Biochemist: A phenylalanine on one target helix faces the binder, with an isoleucine and a lysine a turn away. The target is the ATP-dependent dethiobiotin synthetase BioD from an unclassified Helicobacter: MIIFISGTGTGIGKTFINIKINQALIKKGYKICSLKPIETGVIKQPQDAILHKKNQSNKLKLDDICFYTFSTPSSPFVADINNIIDINLLKQKVKSLEKQYDIVLIEGAGGLFVPIKKNYFFIDLIKELESICFLICSDKLGCINEILVHREALKNRNIKFISIINLFNESSFLEISYPFLKDLDNNFIFQMQEKELLDYILLLKN

The starting design is a 79-residue minibinder: HEFRLSPRRRQEYLDFLMIIAEDFGFTEEEKEELAEEALNFLEAIAREEGMTLEEFHSLLMRFLAEDFDEFVEEFRRRR

Folding the sequences together gives this model.
């Protein structure tokens, strides 16, 4: 099973959520690997990929976790001036790991419509990997529009997903945004509801 | 306003820091002390800089990737 952790933006807690999921599943006895295939804004070493490496007990090396690094703090498309990203090779590496591990966790760079190639976005990779999308959502004012737009894009592509709300502004969010969102569907989980998240993952595994 | 974590959010970050500290061979008590010291250090920076919670989260993640191993070595030397 492949779980793709994406978000409505950058800096919204994708790596934090990925590490929590990884540790909780390891404690349940699953064979897990955790990947950051593309990392941009790298100065010395890829920060997110290092955290992925440090928090998994398998024999994967950093180069097995992070396939492409770029110094430019931008989308992969903009950063990849030499056009070195090979999407087919990336997909083959992930699919090979899916045969070796119970769950492959993948962290994207930025959000669903971040371009990797001119006409190829992370949402296309999520679809082609036949992955389940964990959409990490901001709780800032205006988040309802961002959440609905991203969920619509996933629904229109028949991508199975859940929405995880990362609460940086809890009081404001619960007062302003949550009254609307609670009446949608049951695909919303808050980051502090780890048990509900694990129950969902275990249901999908079976 | 001065930066402040709610008690629930603060405990969430403490638990996360203890997850990160697992591979360093500490006792449970030592992991709790290390996590508390690291969080106090980062909270002091966040207060000085007037950070939002989102900015604090970015500081925490960068600290864990780049500086935590050195922080752990300093912690060991004091014990």
């Amino acid at each position: 099973m492949i779980i793709f952790i994406s978000g409505t933006g950058t800096g919204i807690g994708k790596t934090f959520i990925n590490i929590k999921i990884n540790q909780a599943l390891i404690k349940k006895g699953y064979k897990i690997c955790s990947l950051k295939p593309i990392e941009t804004g790298v100065i010395k070493q890829p920060q997110d990929a290092i955290l992925h490496k440090k928090n998994q007990s398998n024999k994967l090396k950093l180069d097995d976790i992070c396939f492409y690094t770029f110094s430019t703090p931008s989308s992969p498309f903009v950063a990849d001036i030499n056009n070195i990203i090979d999407i087919n090779l990336l997909k083959q590496k992930v699919k090979s790991l899916e045969k070796q591990y119970d769950i492959v966790l993948i962290e994207g760079a930025g959000g669903l419509f971040v371009p990797i190639k001119k006409n190829y976005f992370f949402i296309d990779l999520i679809k082609e990997l036949e992955s389940i999308c964990f959409l990490i959502c901001s709780d800032k004012l205006g988040c309802i529009n961002e959440i609905l737009v991203h969920r619509e894009a996933l629904k229109n592509r028949n991508i199975k997903f859940i929405s995880i709300i990362n609460l940086f502004n809890e009081s404001s969010f619960l007062e302003i945004s949550y009254p609307f969102l609670k009446d949608l569907d049951n695909n919303f989980i808050f980051q502090m509801q780890e048990k509900e998240l694990l129950d969902y993952i275990l249901l999908l595994k079976n | 306003h001065e930066f402040r974590l709610s008690p629930r959010r603060r405990q969430e970050y403490l638990d996360f820091l203890m997850i990160i500290a697992e591979d360093f061979g500490f006792t449970e008590e030592e992991k709790e002390e290390l996590a508390e010291e690291a969080l106090n250090f980062l909270e002091a920076i966040a207060r000085e800089e007037g950070m939002t919670l989102e900015e604090f989260h970015s500081l925490l993640m960068r600290f864990l990737a780049e500086d935590f191993d050195e922080f752990v070595e300093e912690f060991r030397r004091r014990r």

Structural biologist: That residue is the target's F16; the binder happens to have an F16 too. Every structure and binding effect here is computed rather than measured.

Biochemist: What do the binder mutations R9K and F16E do?

Structural biologist: The variant is predicted to bind far worse than the start, our baseline. In the binder's first helix, R9 hydrogen-bonds to the backbone of target L167, and F16 rests against target F16, I19 and K20. Glutamate probably suits that greasy patch poorly, but no reliable pose emerges.

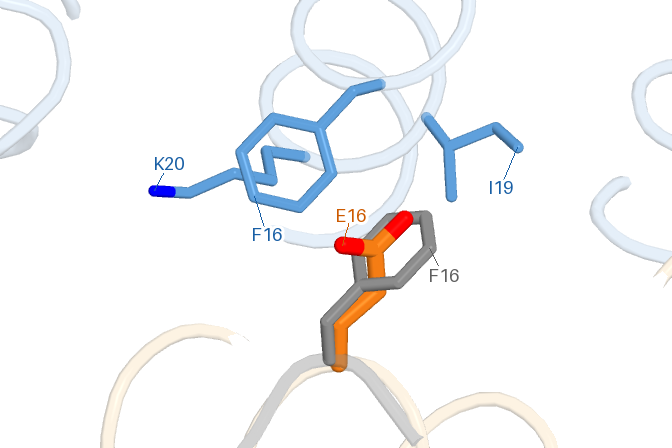
F16E on the earlier design's pose near target F16, I19 and K20, with the old side chain gray, the new orange and target residues blue. The close-ups each come from a single predicted structure, whose polar contacts are dashed; a bond that most other predictions lack is treated as absent in the text.

Biochemist: And R8N, E12H, F16D and A65Y?

Structural biologist: Far inferior by the score, again without a dependable pose. In the baseline, R8 and E12 form salt bridges with target E170 and K20, and A65, in the third helix, touches target Q47 and L51. Any of the four mutations could contribute.

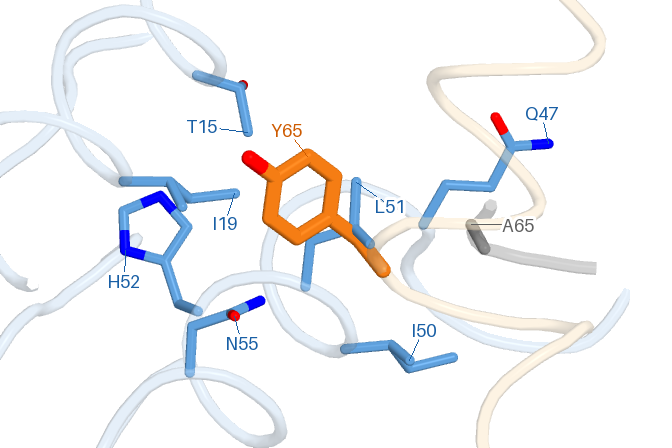
A65Y on the earlier design's pose near target Q47, I50 and L51.

Biochemist: What about E12D, I19M, E54Q and E66F?

Structural biologist: This variant is predicted to bind far better and becomes the baseline. D12 keeps the salt bridge to target K20 and adds a hydrogen bond to Q191. M19 reaches target K20 as well as Q23. Q54 stays against target F168 but gives up the K140 salt bridge. F66 trades a hydrogen bond with target Q47 for packing across Q45, Q47 and I50. Broader packing may help, though the credit is shared.

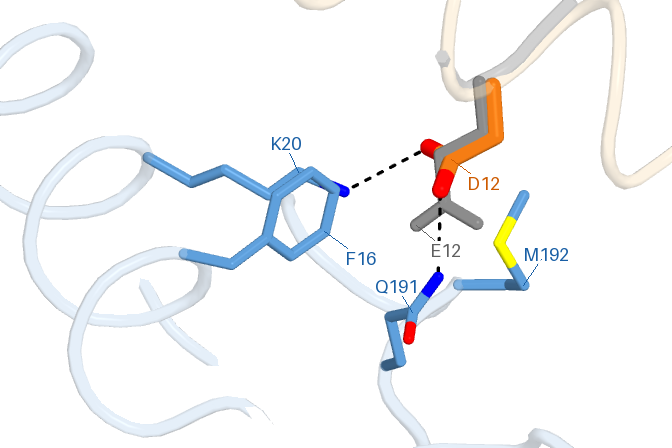
E12D with target F16, K20, Q191 and M192.

Biochemist: F16K with H57Y?

Structural biologist: By the score it is far inferior. Binder H57 normally lies against target F16 and F168, so both contacts to the target's F16 ring change together. The resulting pose is too uncertain to interpret.

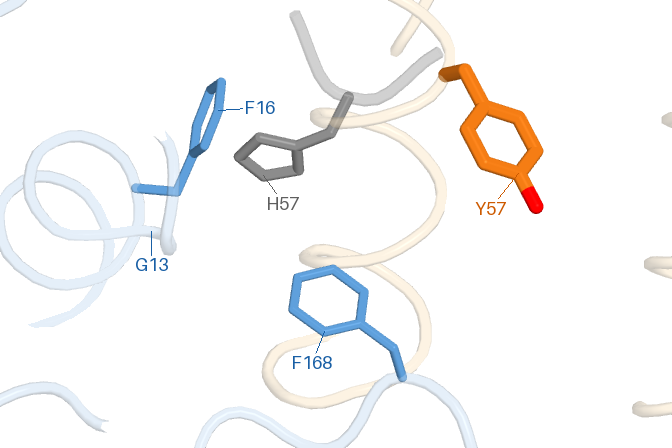
H57Y with target G13, F16 and F168.

Biochemist: A65F and D69E?

Structural biologist: Predicted binding is far worse, with no trustworthy pose. In the baseline, A65 sits against target Q47 and L51, its backbone bonded to target K54, which also pairs with binder D69. A ring may crowd that spot, or the longer acid may fit poorly.

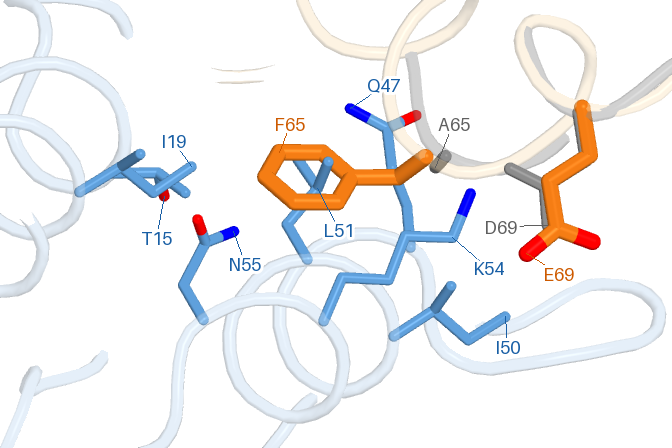
A65F and D69E on the earlier design's pose near target Q47, L51 and K54.

Biochemist: Suppose F16E comes with L53F?

Structural biologist: The pair is far inferior by the score. E16 still touches target F16 and I19 and hydrogen-bonds to Q23 and N55, but both it and binder M19 lose target K20. F53 adds target N169 to its F168 contact. The new polar bonds apparently cannot replace an aromatic ring.

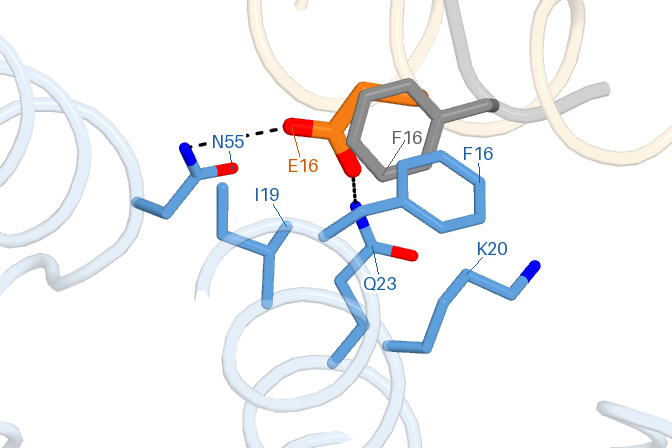
F16E with target F16, I19, K20, Q23 and N55.

Biochemist: R8N and S58Q?

Structural biologist: This variant is predicted to bind better, and both mutations carry forward. N8 replaces the salt bridge to target E170 with a hydrogen bond, while Q58 grazes target G11 and Q47, where serine had no lasting contact. Binder M19 gains target I19, and H57 gains target G13, so a subtly closer fit may be responsible.

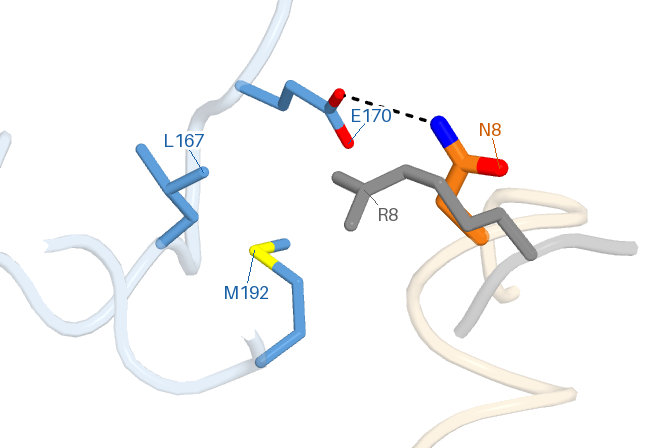
R8N with target L167, E170 and M192.

Biochemist: E28Q and E49R?

Structural biologist: The score is essentially unchanged, so the baseline stays. Both sit in the binder's second helix and make no sustained target contact before or after, although binder R62 slips off target Q47.

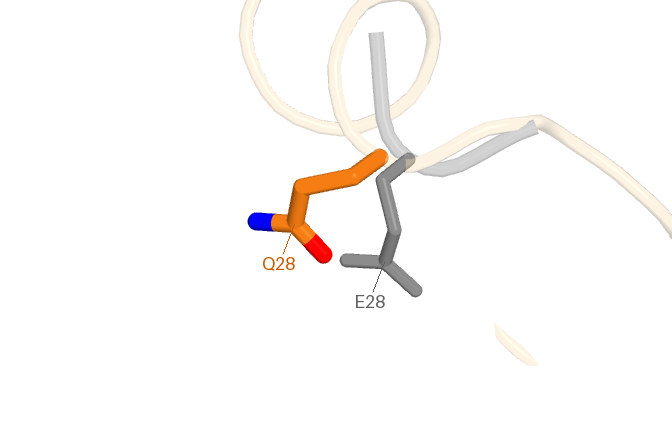
E28Q, with no target residue near enough to draw.

Biochemist: H57Y together with A65G?

Structural biologist: The prediction is far worse binding. Y57 keeps histidine's partners, adds target G11 and hydrogen-bonds to the backbone of target F16. G65, however, only brushes the target and loses the backbone bond to its K54. Glycine removes a methyl group and can loosen a helix, but tyrosine's bulk may also matter.

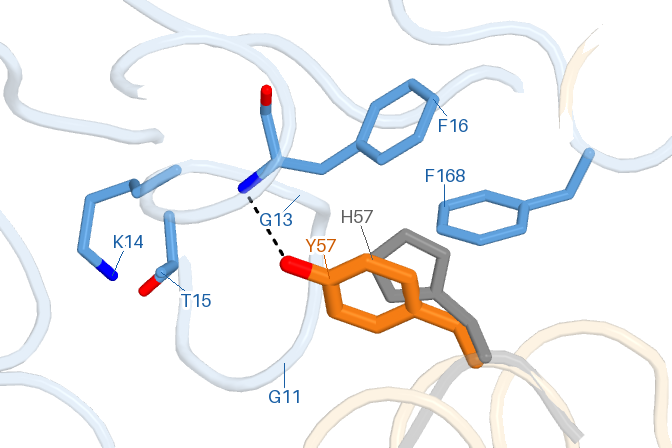
H57Y with target G11, G13, F16 and F168.

Biochemist: S6K and F16Q?

Structural biologist: That variant is far inferior by the score. K6, in a binder loop, turns a glancing contact with target E170 into a salt bridge. Q16 hydrogen-bonds to the backbone of target F16 but loses K20, and binder D12, M19 and H57 each lose a contact. Even an uncharged polar group seems a poor substitute for the ring.

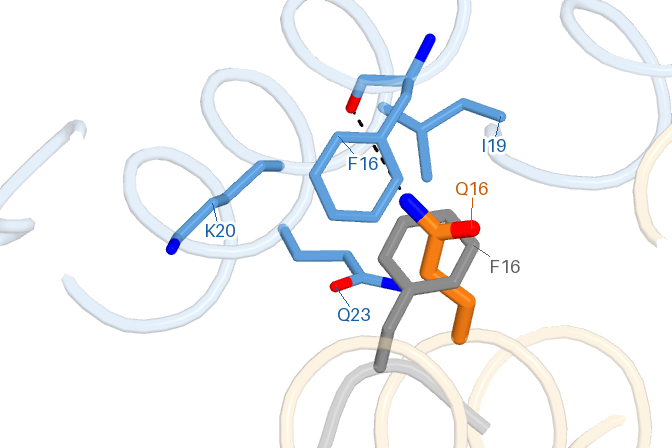
F16Q with target F16, I19, K20 and Q23.

Biochemist: R9W, F16I, R62Q and F66E?

Structural biologist: Together they are predicted to bind worse. W9 spreads over target F16, F168 and Q191, keeping the L167 backbone bond but losing the hydrogen bond to N166. I16 misses target K20, Q62 only skims target Q47, and E66 bonds to Q47 while abandoning Q45 and I50. Tryptophan's extra contacts seemingly cannot offset those losses.

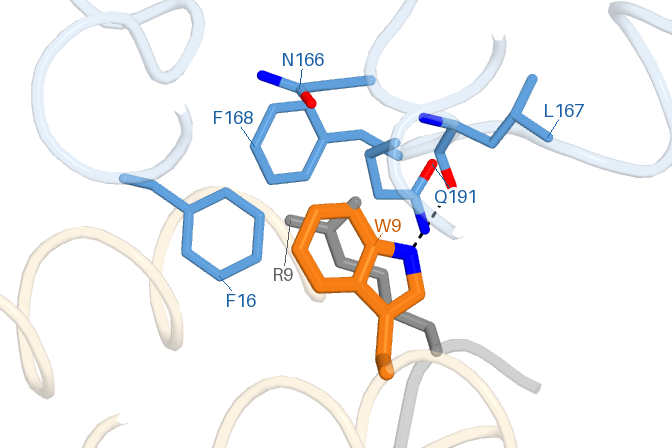
R9W with target F16, N166, L167, F168 and Q191.

Biochemist: F16K and L64N?

Structural biologist: Far inferior by the score, and no convincing pose forms. Binder L64 bonds to target K54 through its backbone, which asparagine could also do. I suspect the lysine, which would bring positive charge near target K20.

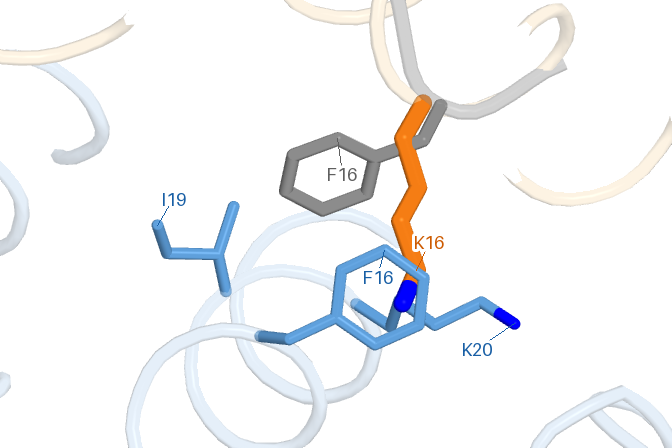
F16K on the earlier design's pose near target F16, I19 and K20.

Biochemist: M19I and Q54E?

Structural biologist: These reversions are predicted to bind worse. The shorter, branched binder I19 touches only target Q23, losing target I19 and K20. In this baseline Q54 hydrogen-bonds to the backbone of target G11; E54 loses that bond and touches target K140 without a salt bridge. Either loss could explain it.

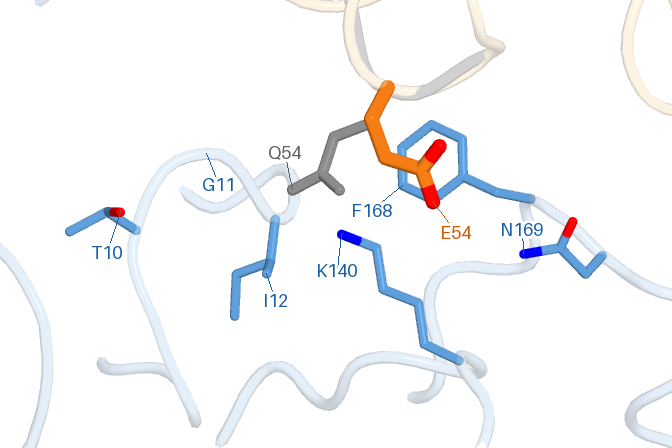
Q54E with target G11, K140 and F168.

Biochemist: S6R and F16I?

Structural biologist: By the score, inferior. R6 makes a backbone hydrogen bond with target Q191 but brings like charge near K20, while I16 again misses that lysine. The pose shifts, and despite new contacts from binder P7 and N8, R9 and D12 lose their hydrogen bonds to target N166, L167 and Q191.

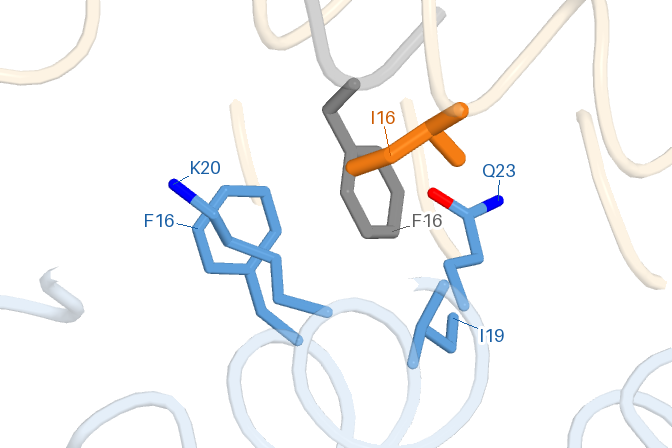
F16I with target F16, I19, K20 and Q23.

Biochemist: D15E and L53N?

Structural biologist: This variant is superior by the score and becomes the baseline. Binder position 15 stays clear of the target. N53 keeps leucine's packing on target F168 and adds a hydrogen bond to its backbone, a plausible but unisolated cause. Binder R9 also gains target Q191, and M61 gains target T15.

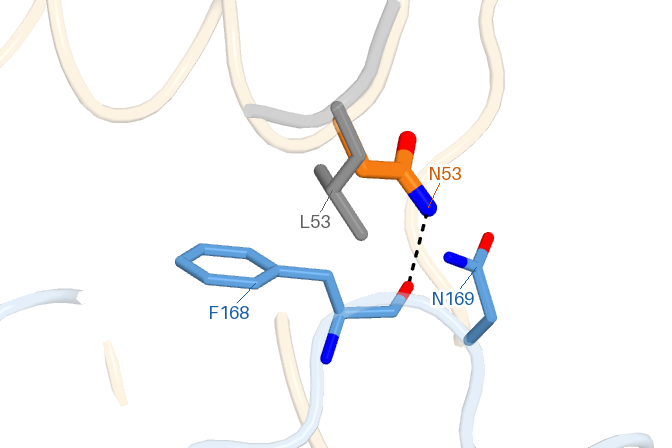
L53N with target F168 and N169.

Biochemist: Which design is best overall?

Structural biologist: That last one, carrying R8N, E12D, D15E, I19M, L53N, E54Q, S58Q and E66F. It has a confident modelled interface and is predicted to bind far better than the start: HEFRLSPNRRQDYLEFLMMIAEDFGFTEEEKEELAEEALNFLEAIAREEGMTNQEFHQLLMRFLAFDFDEFVEEFRRRR

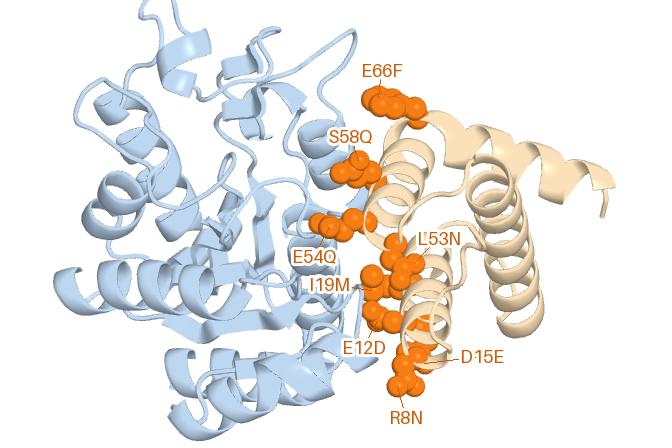
The final complex, with the target pale blue, the binder pale orange and side chains that differ from the start as orange spheres.

Biochemist: So what does this target want?

Structural biologist: The predictions favor covering the target's F16 with binder Y13, F16, H57 and M61, with flexible M19 and aromatic F66 extending the packing. Around that, they favor well-placed polar binder groups: N8 for target E170, R9 for N166 and L167, D12 for K20 and Q191, N53 and Q54 for the F168 and G11 backbones, and D69 for K54.

They disfavor replacing binder F16: isoleucine accompanies plain losses, and polar or charged residues large ones. Tyrosine at binder position 57, and rings or glycine at 65, also appear only in far inferior variants. Every mutation came with others, so each preference remains an inference.